# Substitutions in a minibinder against the RNA-binding protein EIZ39_09855

The target was EIZ39_09855, an RNA-binding protein from Bacillota; the sequence used may represent a single domain.

Target sequence: MSYEKVKQATQLTIGMKQTLKAVEQGMVKEVFVAKDADPKVTGKIALLCKEKNIPVEIVDSMKQLGKACGIEVGAATAAILIHE

Starting binder, 93 residues: SEEERILRRALRRVNRLARRIHLILEETEEDEEEEAKRRVSRIFRRLFRVYLAVRGSARRVFSRVKRKIRRIFQIYKGAIDEEVARRFRRALQ

The predicted pose of the binder on its target:
Amino acid sequence: MSYEKVKQATQLTIGMKQTLKAVEQGMVKEVFVAKDADPKVTGKIALLCKEKNIPVEIVDSMKQLGKACGIEVGAATAAILIHE
Amino acid sequence: SEEERILRRALRRVNRLARRIHLILEETEEDEEEEAKRRVSRIFRRLFRVYLAVRGSARRVFSRVKRKIRRIFQIYKGAIDEEVARRFRRALQ
């Protein structure tokens, strides 16, 4: 269940800009993209993840993703980071 | 109960502050990163005041609020001044 991975993660980013930056820096283990997010915004991350062979999982909604992250905001995307 | 009232008020404030952090970081351009760090750090100082305000509360109130603040710190610690981050690390250990 995808939301459990996010809930249990100790190191993550929330939001498009922070997630994109982390993916560019090679610090990301897995990305989550909300189904109801604007595809113009999320498409850039999905393309970059494909380039870098980072798994992308589509989740139900921005509201559910934000809640799973532990923040009461809608999140278009989130990433679980590689621990260093 | 009074404990429940204190908890709800504290969590509402913490959630509002986290929402502000999220919005600042989503709107920030690359040439604005230092100003964003200052803004987010100021919000973390406000989060620290909430932590201190509930530290004397009932154990379950403090535990719940501390856990939420720790989660927010885990997510955003890379976006704040190192001085503020060190303060939170000591408090939340």

The target site comprised a stretch from Val6 to Lys21, running through helix, loop and strand, and a helix end and loop from Ala68 to Gly74. All structures and effects were computed, and none was confirmed by experiment. Each variant was built on and compared with the reference, the best design up to that point. All substitutions were in the binder, and target residues are identified as such.

## 1. Gln74Asn and Ala79Val

Gln74, in helix 3, grazed target Thr10, and loop residue Ala79 had no stable contact. With both substitutions, the target was predicted to find the binder a tighter partner, and this variant became the reference. Asn74 brushed target Thr10 and Gln11, Val79 brushed target Gln18, and binder Arg71 gained a hydrogen bond to the backbone of target Ala68. These small changes did not single out either substitution.

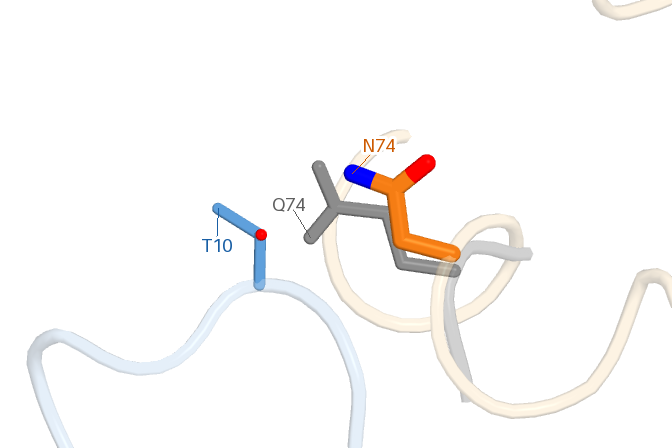
Gln74Asn near target Thr10, with the old side chain in gray, the new one in orange and target residues in blue. Dashes in these pictures mark polar contacts in a single prediction; only those that persist from model to model count as bonds in the text.

## 2. Arg71Leu

Arg71, in helix 3, hydrogen-bonded to the backbone of target Val6, Lys7, Ala9, Ala68 and Cys69. With leucine here, binding would probably be compromised, and the reference was kept. Leu71 only rested against target Gly70, and binder Ile75 lost target Leu12. Arginine can donate hydrogen bonds to several backbone carbonyls at once, which a hydrocarbon side chain cannot do.

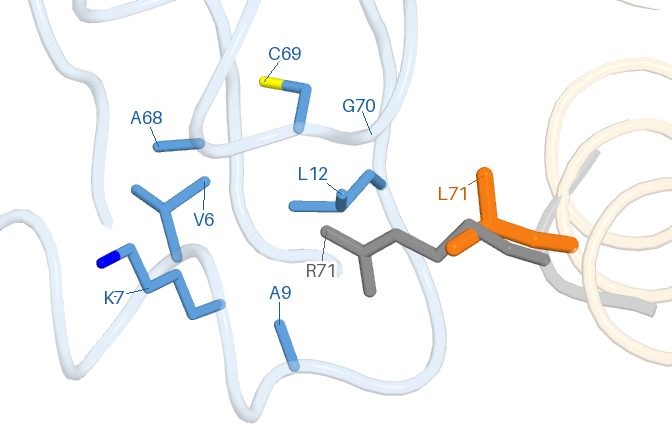
Arg71Leu with target Val6, Lys7, Ala9, Leu12 and Ala68 to Gly70.

## 3. Leu23Tyr and Glu29Asp

Leu23, in helix 1, made no lasting contact, while loop residue Glu29 formed a salt bridge with target Lys17. The double mutant showed enhanced predicted binding and became the reference. Asp29 kept the salt bridge, and Tyr23 reached target Val73. Binder Asn15 and Arg19 gained contacts with target Glu72, as did binder His22 with target Ile71. The larger ring plausibly covered more of this loop, although neither substitution was tested alone.

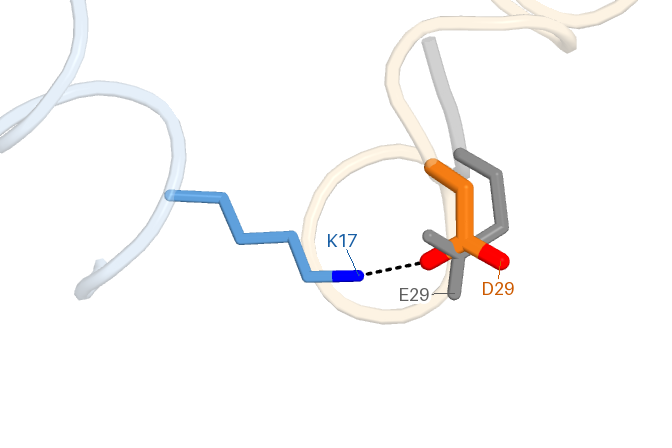
Glu29Asp beside target Lys17.

## 4. Glu26Asp and Ile75Leu

Glu26, in helix 1, lay against target Gly15 and hydrogen-bonded to the backbone of target Met16 and Lys17. Ile75, in helix 3, contacted target Leu12 and Ile14. These substitutions gave what was likely a far poorer binder than the reference, and were dropped. Asp26 kept only a main-chain bond to target Lys17, and Leu75 lost target Ile14. Aspartate was probably too short to reach the backbone at the start of the target helix, though the leucine may also have contributed.

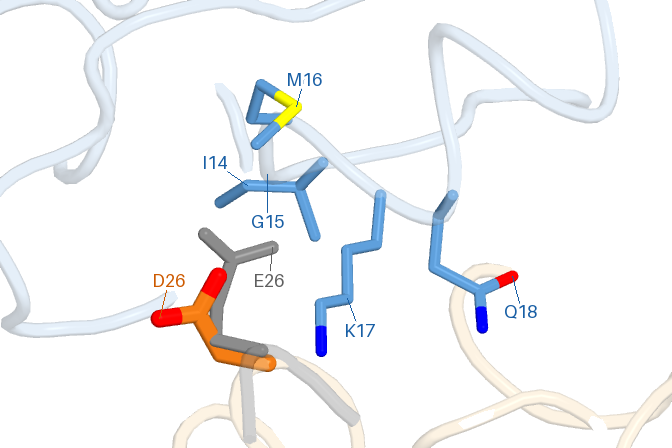
Glu26Asp with target Ile14 to Gln18.

## 5. Arg19Ile and Ile72Lys

Arg19, in helix 1, lay across target Glu72 and Val73, and Ile72, in helix 3, skimmed target Ile71. With both replaced, binding was likely to be poorer, so the reference stood. Ile19 kept the same partners, and Lys72 bonded to the backbone of target Gly70, but binder Lys68 lost its own bond there. The new lysine may merely have displaced an existing interaction, while a positive charge beside target Glu72 was removed.

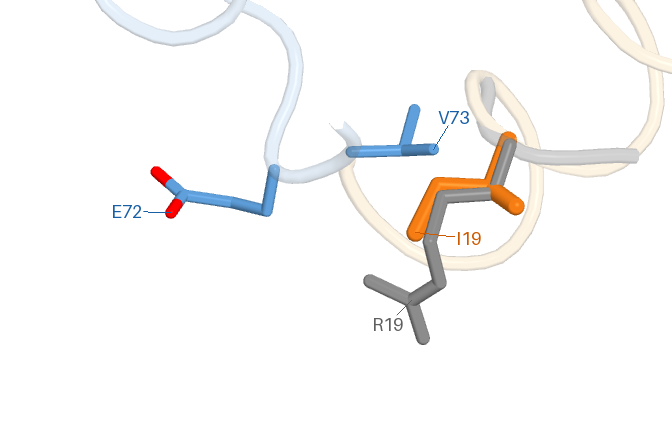
Arg19Ile beside target Glu72 and Val73.

## 6. Tyr23Leu and Thr28Ile

Tyr23 contacted target Val73, and loop residue Thr28 made a main-chain hydrogen bond to target Lys17. The predicted outcome of changing both was a large decline, and neither was retained. Ile28 preserved the bond, but Leu23 lost the target, and binder Asn15 and Arg19 lost their contacts with target Glu72. This largely reversed the contact gains of variant 3, consistent with a role for tyrosine, although Thr28Ile may have added to the decline.

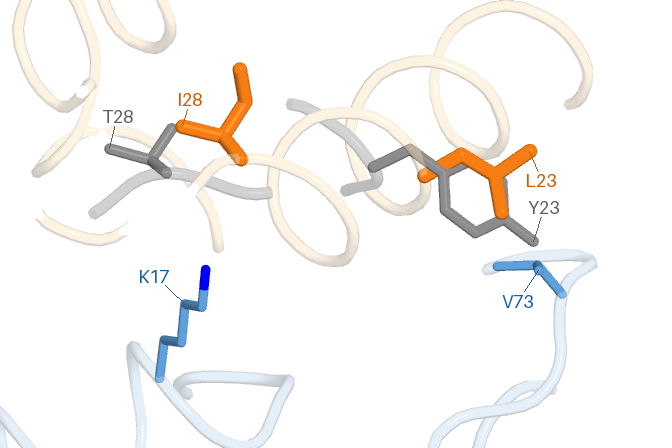
Thr28Ile and Tyr23Leu with target Lys17 and Val73.

## 7. Lys77Ile

Loop residue Lys77 made glancing contact with target Gln11. With isoleucine here, the target was predicted to find the binder an essentially unchanged partner, and the reference remained. Ile77 had no persistent contact, suggesting that the lysine had contributed little.

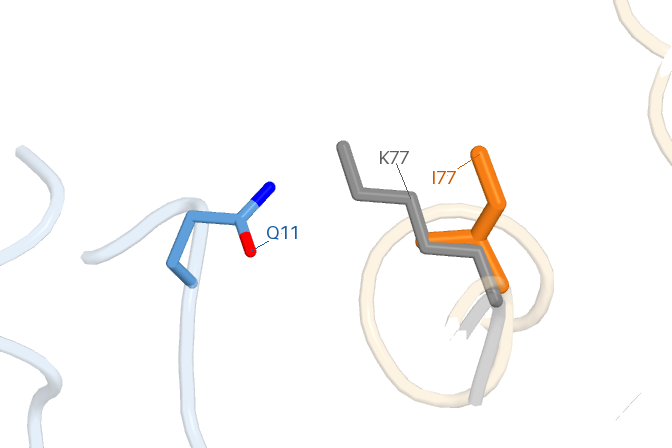
Lys77Ile near target Gln11.

## 8. Glu26Arg and Tyr76Trp

Glu26 bonded to the backbone of target Met16 and Lys17, and Tyr76, in helix 3, lightly touched target Ile14 and Ile71. With these substitutions, binding would probably be severely compromised, and both were discarded. Trp76 settled against target Ile71, but Arg26 had no stable partner, and binder Asp29 lost its salt bridge to target Lys17. The charge reversal was a plausible cause, though this pair could not establish it.

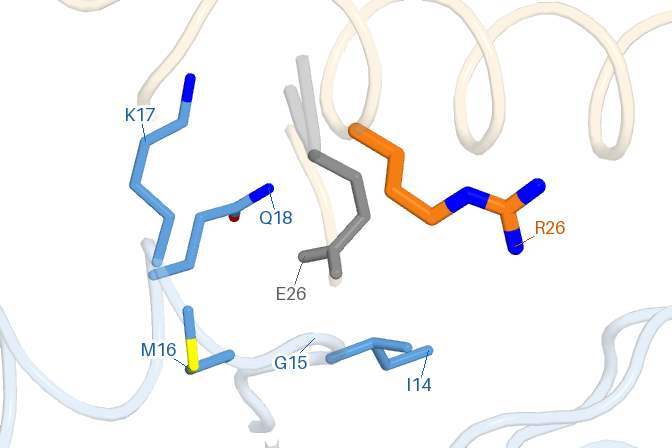
Glu26Arg with target Ile14 to Gln18.

## 9. Glu26Arg

Glu26, with its contacts from target Gly15 to Lys17, was here replaced alone. The mutant showed greatly diminished predicted binding and was not adopted. Arg26 merely grazed target Lys17, and binder Leu25 lost target Gln18. The first turn of a helix exposes backbone NH groups that suit a carboxylate. Arginine cannot accept their hydrogen bonds and was probably also repelled by the target lysine.

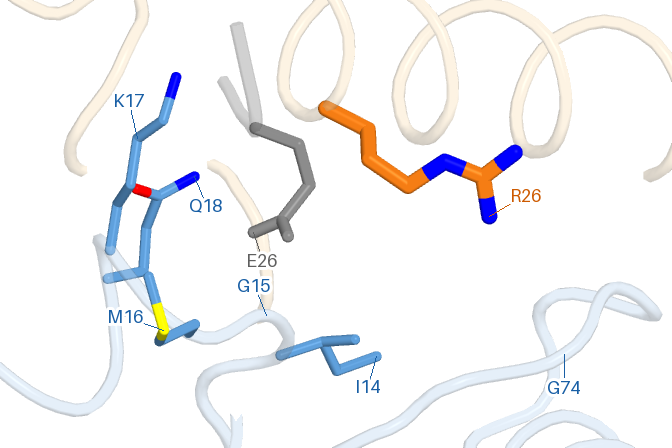
Glu26Arg with target Ile14 to Gln18 and Gly74.

## 10. His22Phe

His22, in helix 1, sat among target Ile14, Ile71 and Val73. Phenylalanine here gave what was likely a better binder, which became the reference. Phe22 contacted target Ile14, Gly15 and Val73. Binder Ile75 shifted from target Ile14 to target Ile71, which binder Tyr76 also engaged. A nonpolar ring probably suited this hydrophobic patch better than the polar imidazole.

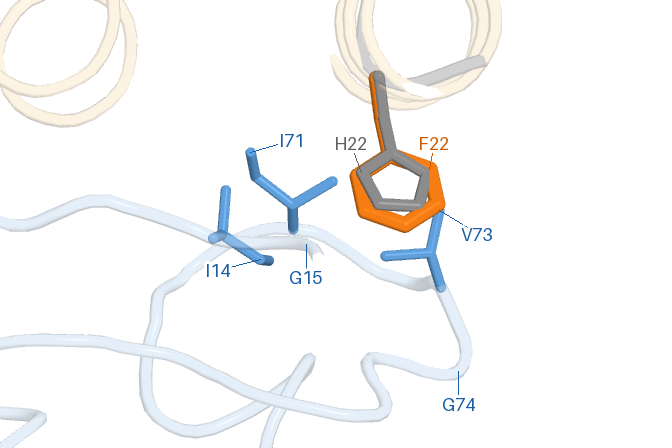
His22Phe with target Ile14, Gly15, Ile71, Val73 and Gly74.

## 11. Tyr23Val and Arg71Tyr

Tyr23 covered target Val73, and Arg71 bonded to the backbone of target Val6, Ala9, Ala68 and Cys69. With both substituted, binding was likely to be poorer, and the reference was kept. Val23 fell short of the target, and Tyr71 held only target Cys69. Either loss could account for the result, since valine lacks the ring's reach and a single hydroxyl cannot replace arginine's network.

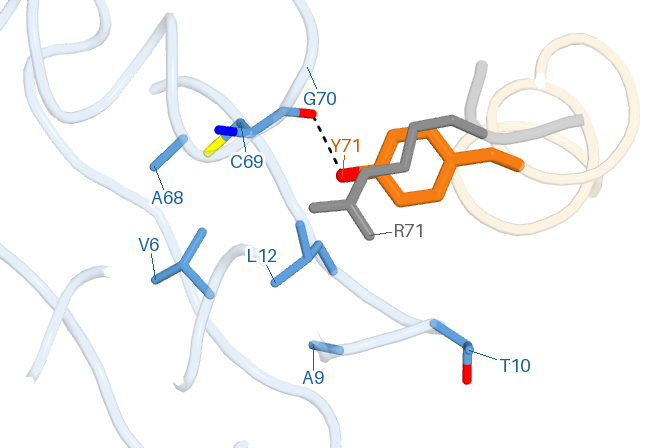
Arg71Tyr with target Val6, Ala9, Thr10, Leu12 and Ala68 to Gly70.

## 12. Asn74Gln

Asn74, which brushed target Thr10 and Gln11, was returned to glutamine. The predicted outcome was no appreciable change, and asparagine stayed. Gln74 grazed only target Thr10, and binder Arg71 lost its bond to target Ala68. The gain in variant 1 may therefore have owed more to Ala79Val, although the surrounding sequence had since changed.

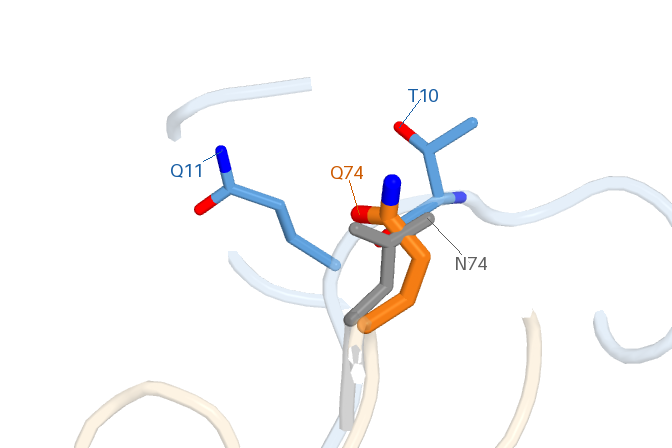
Asn74Gln near target Thr10 and Gln11.

## 13. Glu33Tyr and Asn74Ser

Glu33, in helix 2, formed a salt bridge with target Lys21, while Asn74 lay at the interface edge by target Thr10 and Gln11. The target was predicted to find this variant a looser partner, and it was set aside. Tyr33 only skimmed target Lys21, and Ser74 skimmed target Thr10. Loss of the charge pair was the likelier cause, though it was not isolated.

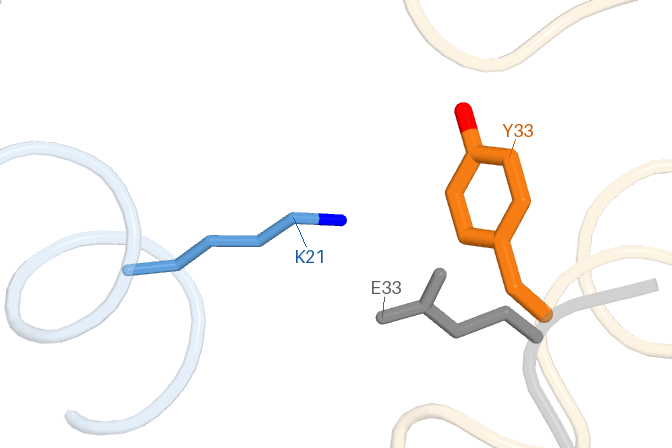
Glu33Tyr beside target Lys21.

## 14. Tyr76Val and Lys77Leu

Tyr76 rested on target Ile14 and Ile71, and Lys77 grazed target Gln11. With these substitutions, binding would probably be severely compromised, so the reference stood. Neither new residue maintained contact, and binder Ala18 lost target Ile71. Because position 77 had tolerated isoleucine, removal of the ring from the hydrophobic patch seemed the more probable cause.

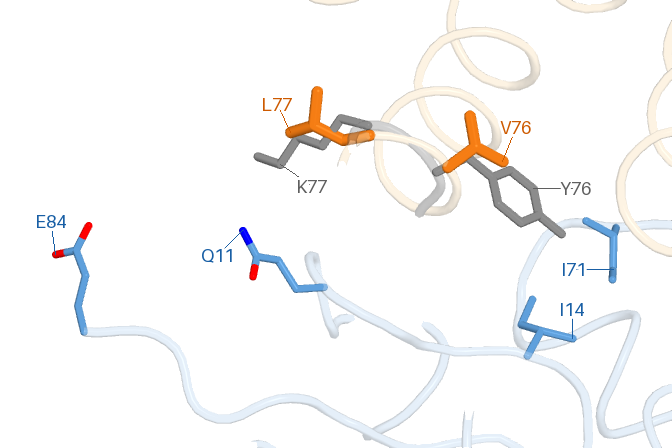
Tyr76Val and Lys77Leu with target Gln11, Ile14, Ile71 and Glu84.

## 15. Ala18Trp and Lys68Asn

Ala18, in helix 1, touched target Ile71, and Lys68, in helix 3, bonded to the backbone of target Gly70. The double mutant showed preserved predicted binding and did not displace the reference. Trp18 spread over target Gly70 and Ile71, whereas Asn68 lost contact, and binder Asn15 lost its bond to target Glu72. Added packing may have offset the lost bonds, or both substitutions may have mattered little.

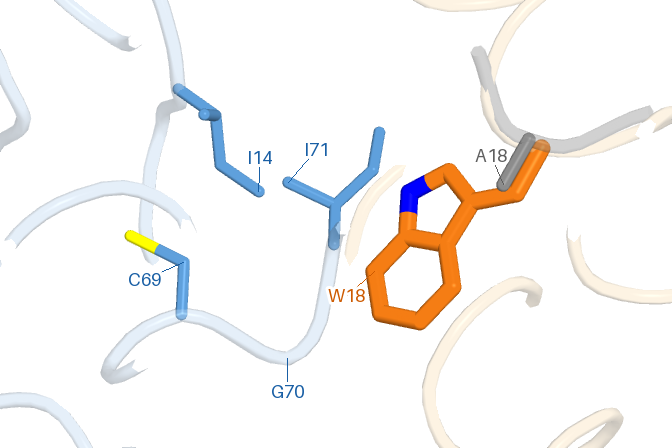
Ala18Trp with target Ile14 and Cys69 to Ile71.

## 16. Asn15Arg and Tyr76Ile

Asn15, in helix 1, hydrogen-bonded to target Glu72, and Tyr76 covered target Ile14 and Ile71. Replacing both gave what was likely a far poorer binder than the reference, which was kept. Arg15 lay against target Glu72 without a salt bridge, although binder Lys68 formed one. Ile76 had no lasting contact, suggesting that hydrophobicity could not compensate for the ring's reach, but the arginine's share was unresolved.

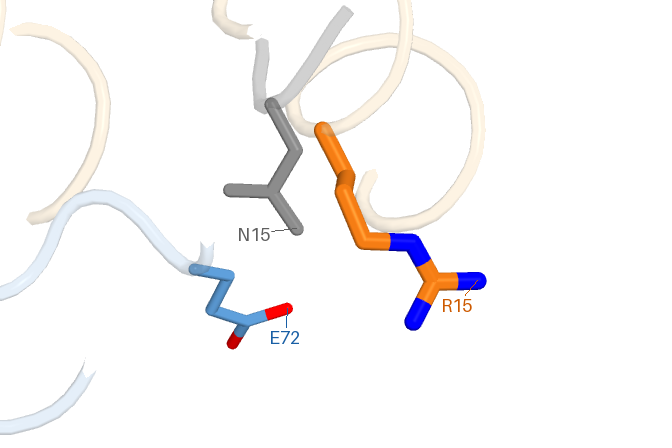
Asn15Arg beside target Glu72.

## 17. Asn15Tyr and Tyr76Met

Here too, the substitutions removed the amide bonded to target Glu72 and the ring lying on target Ile14 and Ile71. Binding was likely to be much poorer, and neither was carried forward. The binder could not be placed reliably on the target, so no contacts were available to explain the result.

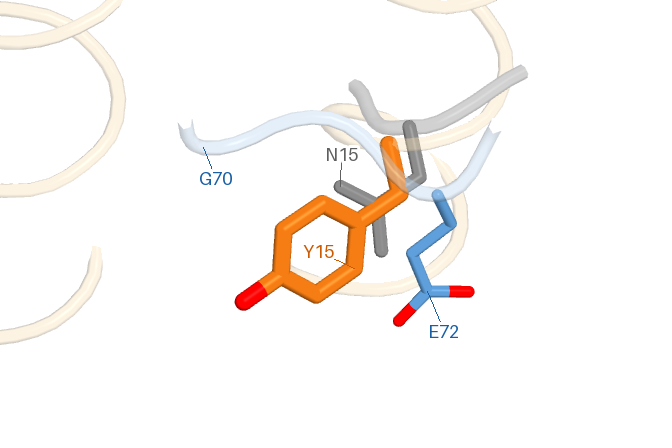
Asn15Tyr with target Gly70 and Glu72.

## 18. Asn15Arg and Phe22Gln

Asn15 bonded to target Glu72, and Phe22 lay over target Ile14, Gly15 and Val73. The predicted outcome of changing both was a large decline, and the reference remained. Arg15 again only leaned against target Glu72. Gln22 bonded to the backbone of target Ile14 and touched target Ile71, but binder Glu26 lost target Gly15 and Met16. A polar amide probably suited this patch poorly, although Asn15Arg could also have been responsible.

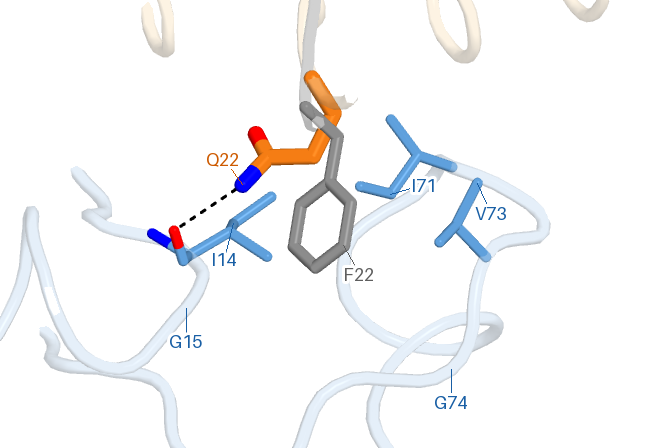
Phe22Gln with target Ile14, Gly15, Ile71, Val73 and Gly74.

## 19. Leu25Phe

Leu25, in helix 1, rested against target Gln18. With phenylalanine here, the target was predicted to find the binder a practically unchanged partner, and leucine was retained. Phe25 made the same contact, so the larger side chain apparently found nothing further to engage.

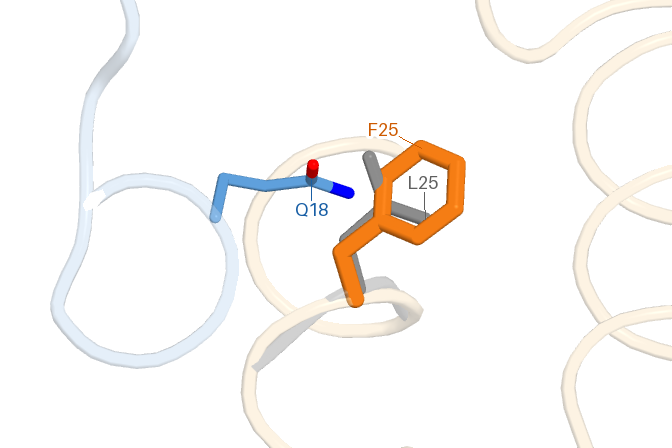
Leu25Phe beside target Gln18.

## Final design and the target's preferences

The best design overall was variant 10, carrying His22Phe, Leu23Tyr, Glu29Asp, Gln74Asn and Ala79Val. Its interface was modelled with confidence, and it was predicted to bind far better than the starting design.

Final sequence: SEEERILRRALRRVNRLARRIFYILEETDEDEEEEAKRRVSRIFRRLFRVYLAVRGSARRVFSRVKRKIRRIFNIYKGVIDEEVARRFRRALQ

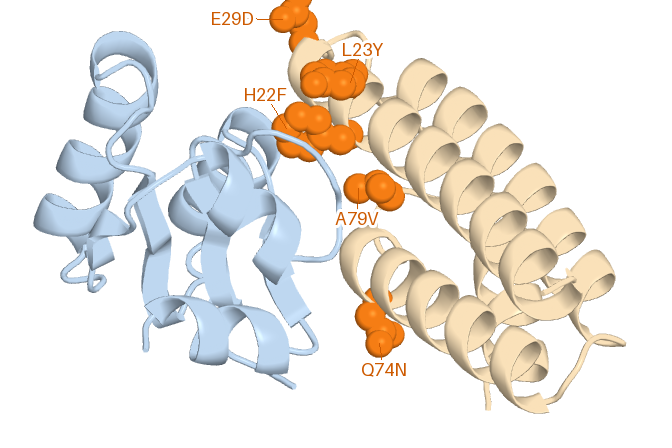
The final complex, with the target in pale blue, the binder in pale orange and side chains that differ from the start as orange spheres.

The predictions favored a nonpolar center flanked by polar groups that reached the target backbone. Single substitutions gave the clearest evidence, supporting phenylalanine at binder position 22 over target Ile14 and Val73, glutamate at 26 against the start of the target helix at Met16, and arginine at 71 among the backbone carbonyls of target Val6, Ala9, Ala68 and Cys69.

Paired substitutions suggested keeping binder Tyr23 on target Val73, binder Tyr76 on target Ile14 and Ile71, and acidic residues at binder positions 29 and 33 opposite target Lys17 and Lys21. Binder Asn15, Arg19 and Ile75 were also favored, though never tested alone, while positions 25, 74 and 77 tolerated the single changes tried. The predictions argued against reversing the charge of binder Glu26 or removing the hydrogen-bond donors of binder Arg71 and, less conclusively, against shortening Glu26 or replacing the interface rings with aliphatic or polar side chains.